# Editing a nanobody against a Fusobacterium YcaO domain-containing protein

The target was a YcaO domain-containing protein from Fusobacterium, possibly a single domain of it: MEEQSILNYCIKNFLKNYNTQPRFKASVDSKYIEVELFFSQGDLNPISVGFCSNYNSLNEGYCTAAINAFKNLDSSLLP

The starting binder was this nanobody, numbered sequentially along its chain like the target: QVQLQESGGGLVQPGGSLRLSCAASGTTSGLKFAGWYRQAPGKERELVASITDDGEMFYAESVEGRFTISRDNVKNTLYLQMNSLKPEDTAMYYCRDYKTMSWGQGTQVTVSS

Predicted starting complex, target first:
């Protein structure tokens, strides 16, 4: 299953449950990707964070870390 | 409100060691999913190390092999053992609890001869 599809599902569920679009901030190191999850553009404080290491591409790593941020906030957001 | 208090910073020579501690008080769950960040003057705050509920650990490349994150769930305390310190490690170090997304006030680490 493509990580992008899982991420899109999580985003749709987040919008349904929280009535706002999620926003992401990524930080990339050679060893890991960190993604912080925020409520909307104007929120200054993240509500969750996810990490990924051992990924085959940067896009895969980003998507996995973002999915993990949703999982860490509320695992019911995942398929 | 959770309160996070770092300690253990100081002045040390290159090649030396320090152990940072972060104690959690208030309504926190004890820093089970938490990390250490640092900020040098004129730079953005960056992740140094983190540990998940499951015990998975992530380290920045610049510190891997020299720093070790750990925690004591009984004492609600997060640790950072810093070995083989370099001048480039000079920064204010902050702990962060990912459950509450709270930060400590920071502890200064200065590595200088």
């Amino acid at each position: 299953m493509e990580e992008q599809s899982i991420l899109n599902y999580c985003i749709k569920n987040f919008l349904k449950n929280y009535n706002t679009q999620p926003r992401f901030k990524a930080s990339v190191d050679s060893k890991y990707i960190e993604v912080e999850l925020f409520f909307s553009q104007g929120d200054l404080n993240p509500i969750s964070v996810g990490f990924c290491s051992n990924y085959n591409s940067l896009n895969e790593g980003y998507c996995t870390a973002a999915i993990n941020a949703f999982k860490n906030l509320d695992s019911s957001l995942l398929p | 409100q959770v309160q996070l208090q770092e300690s253990g910073g100081g002045l040390v020579q290159p090649g030396g060691s320090l152990r940072l501690s972060c104690a959690a008080s208030g309504t926190t769950s004890g820093l089970k999913f938490a990390g250490w960040y640092r900020q040098a003057p004129g730079k953005e705050r960056e992740l140094v190390a983190s540990i998940t509920d499951d015990g998975e650990m992530f380290y920045a490349e610049s510190v891997e092999g020299r720093f070790t994150i750990s925690r004591d769930n009984v004492k609600n305390t997060l640790y950072l053992q810093m070995n083989s310190l370099k001048p480039e490690d000079t920064a204010m170090y902050y702990c962060r609890d990912y459950k509450t997304m709270s930060w400590g006030q920071g502890t200064q680490v200065t590595v200088s001869s």

All structures and binding effects here are computed estimates that only experiments could confirm.

## Candidate 1: F33H

Binder residue F33, in CDR1, rested against the target's V49, F51 and N72. The F33H variant showed reduced predicted binding to the target.

No reliable bound structure emerged. Histidine keeps a flat ring but is smaller and more polar, which probably suited the greasy V49 and F51 poorly. The starting design remained the parent sequence.

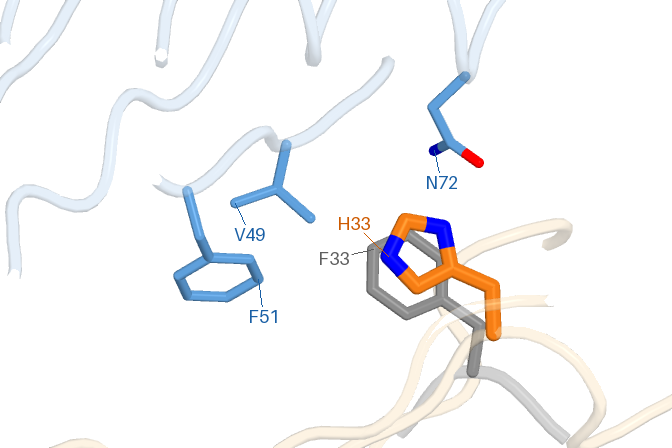
F33H near target V49, F51 and N72, with the old side chain in gray, the new one in orange and target residues in blue. Throughout, dashed lines are the polar contacts of just the one model drawn; the text goes by what most predictions agree on, which may be fewer bonds.

## Candidate 2: M101I

In the binder's CDR3, M101 lay along the target stretch P46, I47, S48 and V49. Against the parent sequence, the M101I variant lost heavily on predicted affinity.

Its position on the target was uncertain. Isoleucine is hydrophobic too, but it is shorter and branches next to the backbone, so it may have lacked the reach to cover this stretch. M101 stayed.

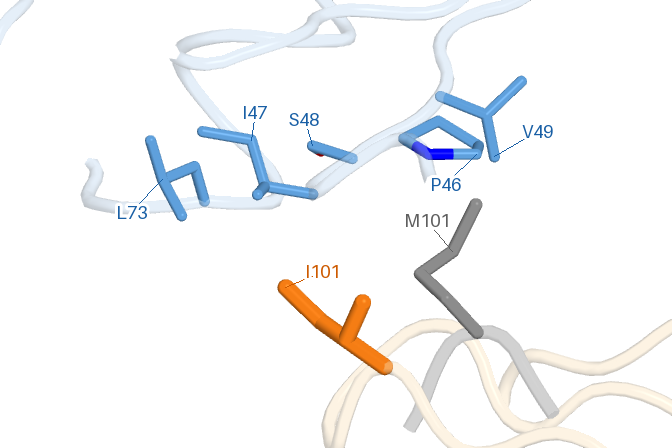
M101I beside target P46, I47, S48, V49 and L73.

## Candidate 3: K32D and M101F

This candidate reversed the charge at K32, a CDR1 residue with no lasting target contact, and put a ring in place of M101, which covered target P46 through V49. The binder with K32D and M101F was a stronger predicted hit than the parent sequence.

D32 made no lasting contact either, while F101 covered the same stretch as the methionine. A broad, rigid, nonpolar ring could plausibly fit that surface more snugly, but the edits came together and neither can take the credit alone. Both were carried forward.

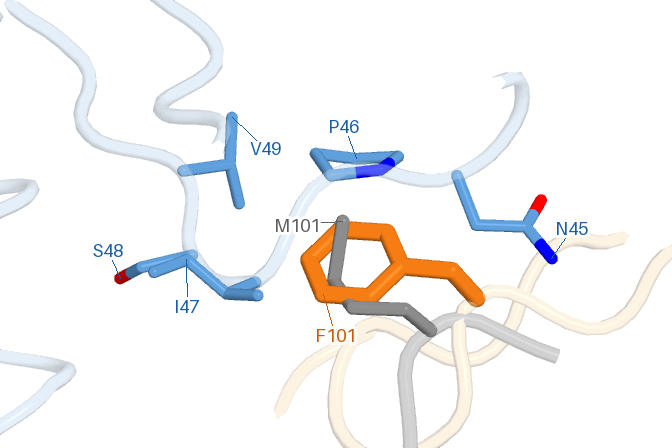
M101F beside target N45, P46, I47, S48 and V49.

## Candidate 4: F33H with D32 and F101 in place

Histidine was now tried in the updated binder, where F33 still met target V49, F51 and N72. Relative to the parent sequence, F33H made the nanobody a much poorer binder in the prediction.

This time the contacts could be read: H33 only grazed V49 and N72, and no longer reached F51. That suggests the phenyl ring supplied nonpolar contact that the smaller imidazole could not. The edit was dropped.

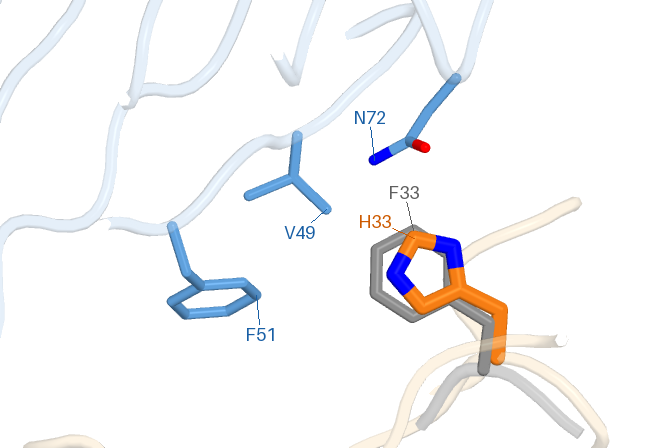
F33H with target V49, F51 and N72.

## Candidate 5: Y59W

Binder Y59, in CDR2, sat at the fringe of the interface, brushing target D29, K31 and Y32. Introducing Y59W was predicted to improve binding to the target.

W59 brushed the same residues just as lightly, and a backbone hydrogen bond between binder L47 and target Y32 disappeared. The contacts do not explain the gain, though the larger ring may have helped support the binder's own structure. W59 joined the parent sequence.

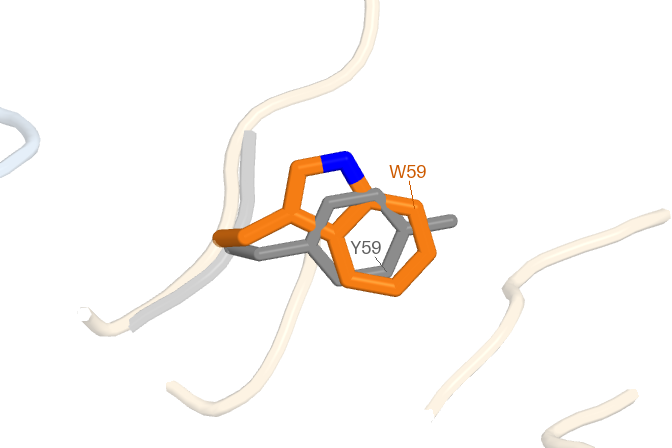
Y59W, with no target residue close enough to be drawn.

## Candidate 6: W59Y and F101T

Here the binder's W59, lightly touching target D29, K31 and Y32, went back to tyrosine, and F101, lying over target P46 through V49, became threonine. Honestly, this mutant looked like a big step backward in predicted binding.

No dependable pose was found. A small, polar threonine would probably leave much of the surface under F101 uncovered, but the reversal at 59 may have contributed as well. Neither edit was kept.

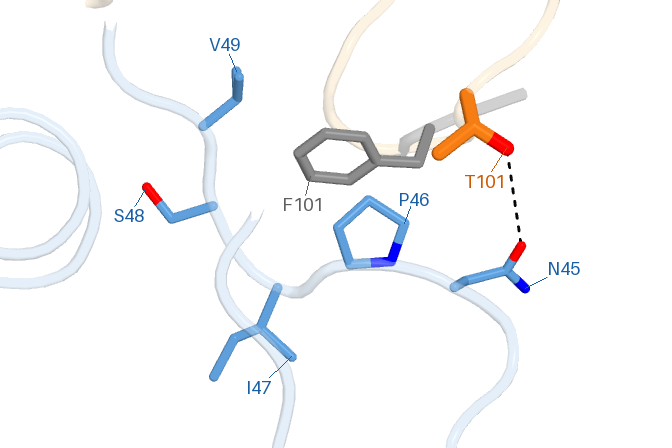
F101T beside target N45, P46, I47, S48 and V49.

## Candidate 7: F33I

Isoleucine offered a nonpolar, ringless replacement for binder F33 against target V49, F51 and N72. The F33I variant showed sharply reduced binding in the prediction.

It could not be placed on the target with confidence. Taken with the histidine results, this suggests that neither a ring nor hydrophobicity was enough alone, and that the site suited phenylalanine's combination of the two. F33 stayed.

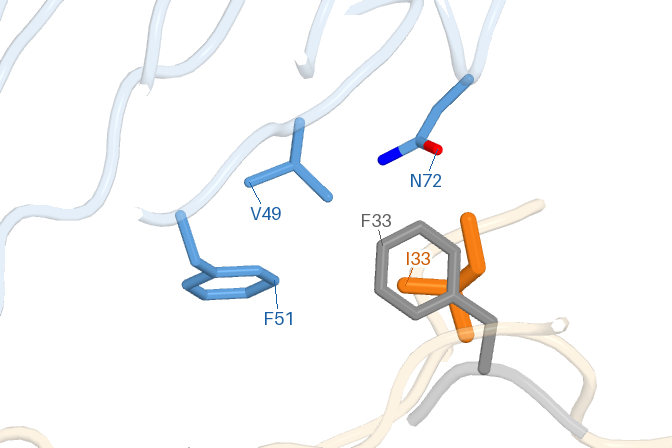
F33I with target V49, F51 and N72.

## Candidate 8: M57T

M57, in the binder's CDR2, had no consistent contact with the target. Against the parent sequence, the M57T variant won on predicted affinity.

T57 had no consistent contact either, so the interface offers no direct explanation. Threonine is comfortable in extended backbone and less greasy than methionine, and it may have steadied the segment next to binder F58, which did meet the target. T57 was carried forward.

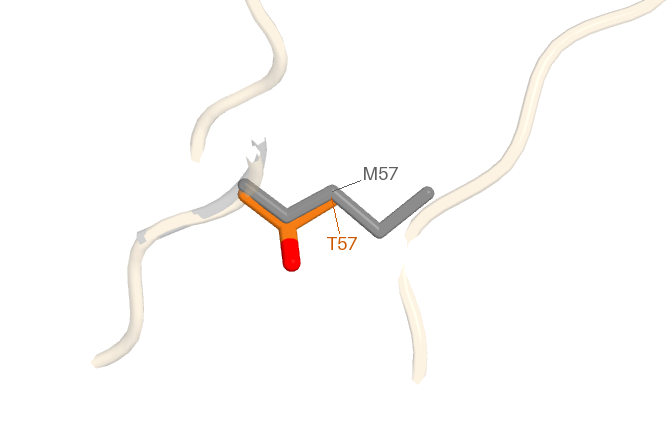
M57T, with no target residue near enough to be drawn.

## Candidate 9: W59Y

With T57 in place, the binder's W59 was returned to tyrosine on its own. The tryptophan had only skimmed target D29, K31 and Y32. The binder with W59Y was a far weaker predicted hit than the parent sequence.

Y59 skimmed the same residues, so the contacts again gave no reason. Still, tryptophan had now been favored in both directions of the swap, which points to a real preference in the predictions, perhaps an indirect one. W59 stayed.

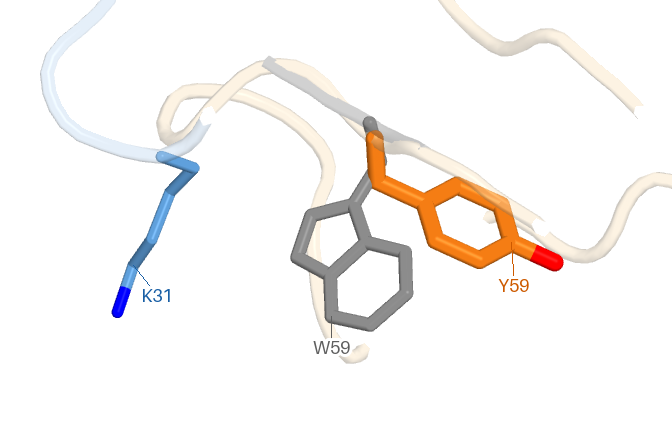
W59Y near target K31.

## Candidate 10: F33L and S50Y

Both edited binder residues touched target F51: S50 from CDR2, and F33, which also met target V49 and N72. Relative to the parent sequence, F33L with S50Y made a much poorer predicted binder.

The complex was too uncertain to yield contacts. Leucine removed a ring that already seemed important, while tyrosine added bulk where a small serine had fitted. Either could have disturbed the fit around F51, and both were discarded.

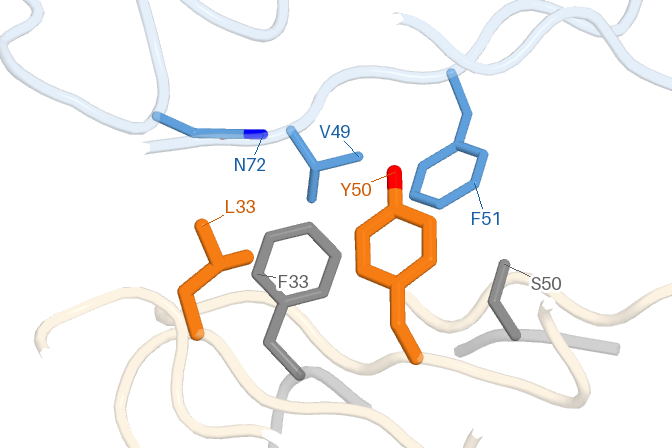
F33L and S50Y with target V49, F51 and N72.

## Candidate 11: S50P and R96K

Binder S50 sat against target F51, and R96 in CDR3 formed a salt bridge with target E36. Introducing S50P and R96K was predicted to weaken binding greatly.

No trustworthy pose came out. Proline restricts the backbone and removes an amide hydrogen, which could distort the start of CDR2. Lysine keeps the positive charge but lacks arginine's reach and forked hydrogen-bonding tip. The two effects could not be separated, and the parent sequence was unchanged.

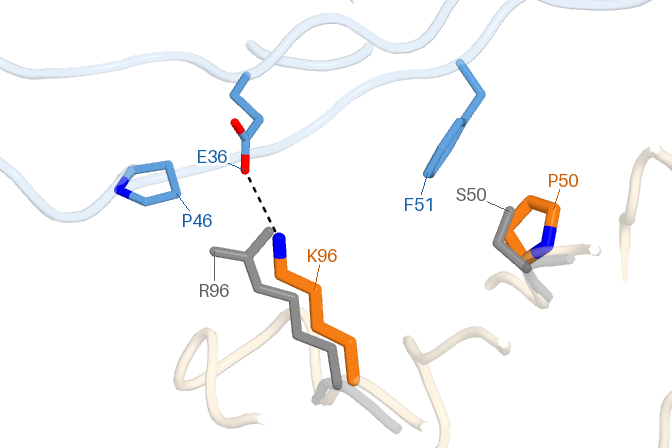
R96K and S50P with target E36, P46 and F51.

## Candidate 12: S50M and F101I

This pair enlarged binder S50, next to target F51, and shrank binder F101, which spanned target P46 through V49. Frankly, the mutant looked like a major step backward in the prediction.

Its binding mode was unresolved. Isoleucine at 101 had already fared badly as a single edit and may have fallen short again, so this candidate says little about methionine at 50. Neither edit went forward.

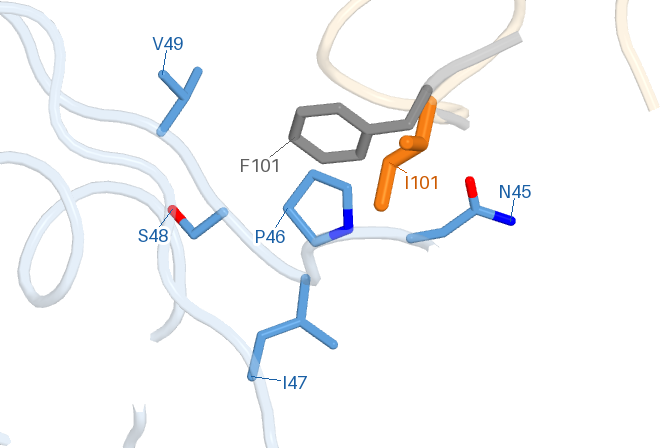
F101I with target N45, P46, I47, S48 and V49, the variant laid onto the earlier design's pose.

## Candidate 13: F58M and Y98F

Binder F58 in CDR2 was nestled against target Y32, F51, C52 and S53, and binder Y98 in CDR3 lay on target V49 and F51. The F58M and Y98F variant showed much lower predicted binding to the target.

M58 kept Y32, F51 and S53 but lost C52, while F98 retained the tyrosine's contacts. Elsewhere, binder L47 regained its backbone hydrogen bond to target Y32, and binder E64 lost its close packing with target K31. A flexible methionine may have filled the site less well than a ring, though the missing hydroxyl at 98 could also have mattered. Both edits were dropped.

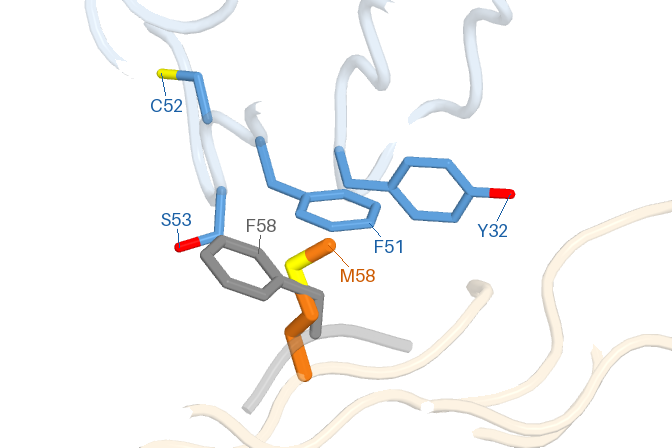
F58M with target Y32, F51, C52 and S53.

## Candidate 14: F58W and W59N

These edits changed neighbors in the binder's CDR2: F58, set against target Y32, F51, C52 and S53, and W59, in glancing contact with target D29, K31 and Y32. Against the parent sequence, the variant lost by a wide margin on predicted affinity.

It had no convincing placement on the target. Tryptophan may have been too large at 58, but asparagine also removed the favored ring at 59, so the cause remained open. The parent sequence stood.

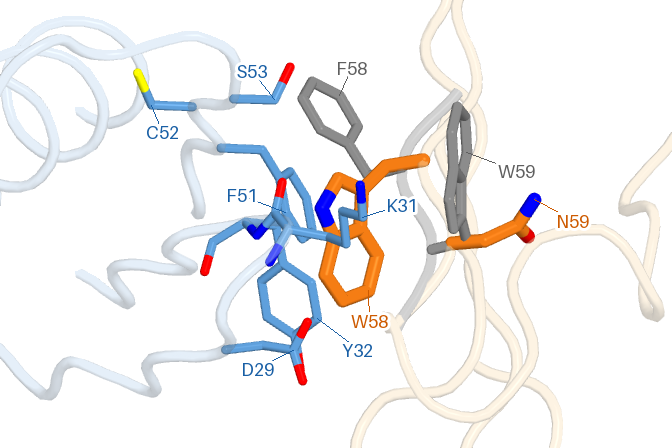
F58W and W59N with target D29, K31, Y32, F51, C52 and S53, the variant laid onto the earlier design's pose.

## Candidate 15: F58S and Y98F

Serine replaced binder F58, which met target Y32, F51, C52 and S53, and phenylalanine replaced binder Y98, which met target V49 and F51. The binder with both edits was a far weaker predicted hit than the parent sequence.

Here the pose itself became doubtful, whereas M58 with the same F98 had still given readable contacts. That hints at a need for nonpolar bulk at 58. Y98F was never tested alone, so its own effect was unknown. Neither edit was retained.

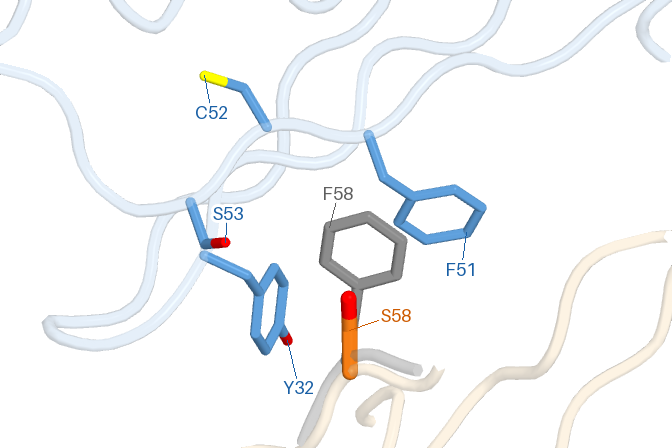
F58S with target Y32, F51, C52 and S53, the variant laid onto the earlier design's pose.

## Candidate 16: R96H and F101L

Both edits fell in the binder's CDR3, where R96 paired with target E36 and F101 covered target P46 through V49. Relative to the parent sequence, they made the nanobody a far poorer predicted binder.

The binder shifted on the target. H96 left E36 to lean on P46 and hydrogen-bond to its backbone, and L101 touched N45 and I47. Binder F33 gave up target F51 and picked up S48, while binder Y37 moved its hydrogen bond from target E34 to E36. Binder L47 lost target Y32, and binder E44 formed a salt bridge with target K25.

The new contacts evidently did not make up for the old ones, suggesting that R96, F101 or both helped hold the original alignment. The edits were discarded.

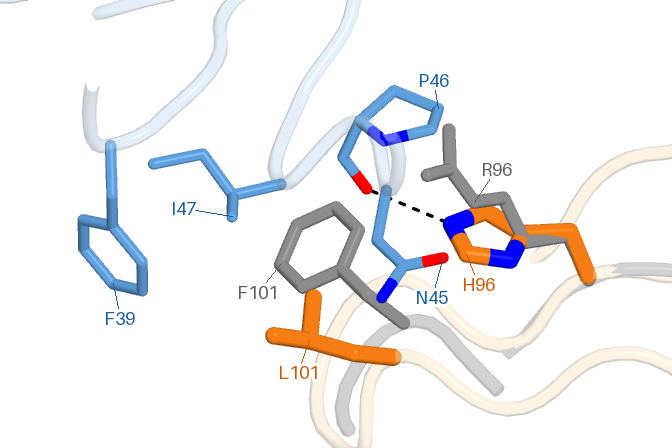
F101L and R96H with target F39, N45, P46 and I47, the old binder laid onto the new pose.

## Candidate 17: F101H

Histidine was tried alone in place of binder F101, the ring over target P46, I47, S48 and V49. Introducing F101H was expected to weaken binding substantially.

The prediction did not settle on a credible pose. As at position 33, a smaller, polar ring seemed a poor match for a largely nonpolar surface. F101 stayed.

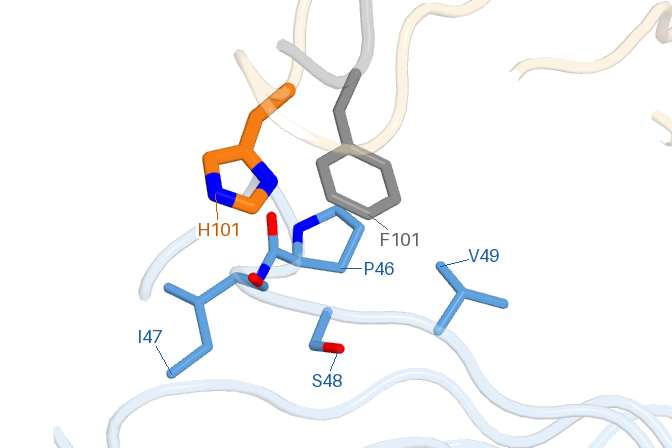
F101H beside target P46, I47, S48 and V49.

## Candidate 18: S50K

Binder S50, tucked against target F51, became lysine with no accompanying edit. Honestly, the S50K mutant looked like a long step backward in predicted binding.

No bound arrangement could be trusted. A long, charged side chain would probably crowd F51 and be costly to bury beside it. This fitted the losses with tyrosine and methionine here, although those had come with other edits. S50 was retained.

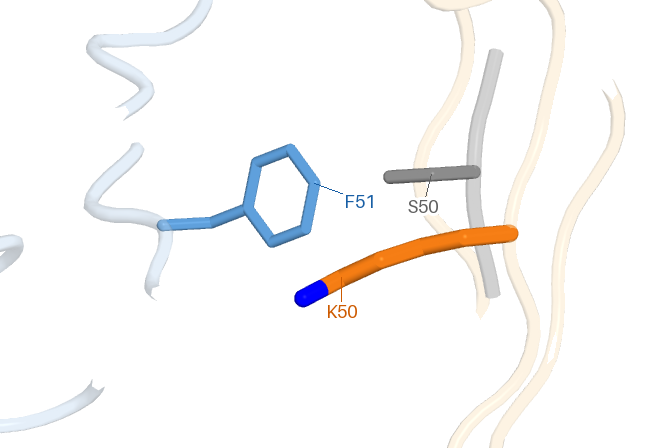
S50K next to target F51.

## Candidate 19: R96V

This single edit removed the charge from binder R96, the salt-bridge partner of target E36. The R96V variant showed greatly reduced predicted binding to the target.

V96 made no sustained contact with the target. Being short and neutral, it could neither reach E36 nor pair with it, which makes the lost salt bridge the likely cause. R96 stayed.

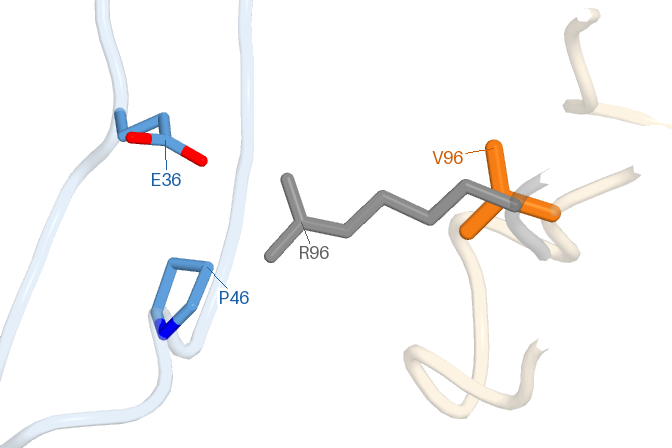
R96V with target E36 and P46.

## The final design and what this target wants

The best design was candidate 8, carrying K32D, M57T, Y59W and M101F. It had a confidently modelled interface and was predicted to bind far better than the start.

Its sequence was: QVQLQESGGGLVQPGGSLRLSCAASGTTSGLDFAGWYRQAPGKERELVASITDDGETFWAESVEGRFTISRDNVKNTLYLQMNSLKPEDTAMYYCRDYKTFSWGQGTQVTVSS

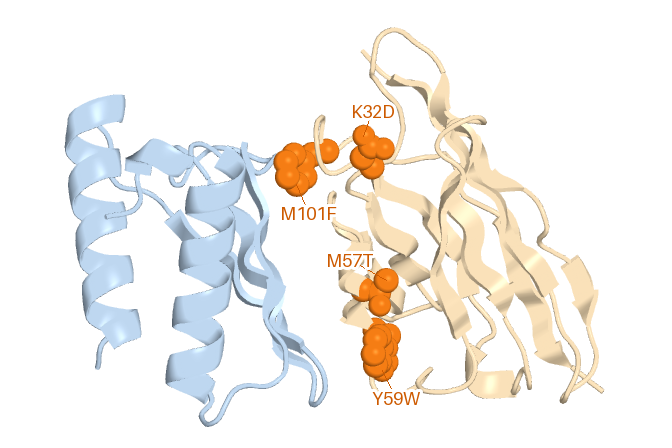
The final complex, with the target in pale blue, the binder in pale orange and the side chains that differ from the start as orange spheres.

The predictions favored an aromatic cover over the target's surface from P46 to S53, centered on V49 and F51. Binder F33, F58, Y98 and F101 supplied it. The case for phenylalanine was clearest at 33 and 101, where single edits to smaller, branched or polar side chains lost, although the long, nonpolar methionine was workable at 101. The evidence for F58 and Y98 came only from paired edits. Beside target F51, position 50 did best as a small serine.

Around that core, the predictions favored a long, positive arginine at 96 to meet target E36. Binder Y37 hydrogen-bonded to target E34, L47 rested on Y32 and F51, E61 hydrogen-bonded to D29 and S30, and E64 formed a salt bridge with K31. These framework residues were never edited, so their importance went untested.

The predictions also favored W59 and T57 despite little or no target contact, while D32 was never separated from F101. They argued against shrinking the central rings or making them polar, putting bulk or charge at 50, giving up the arginine at 96, and assuming that a residue at the fringe is free to change.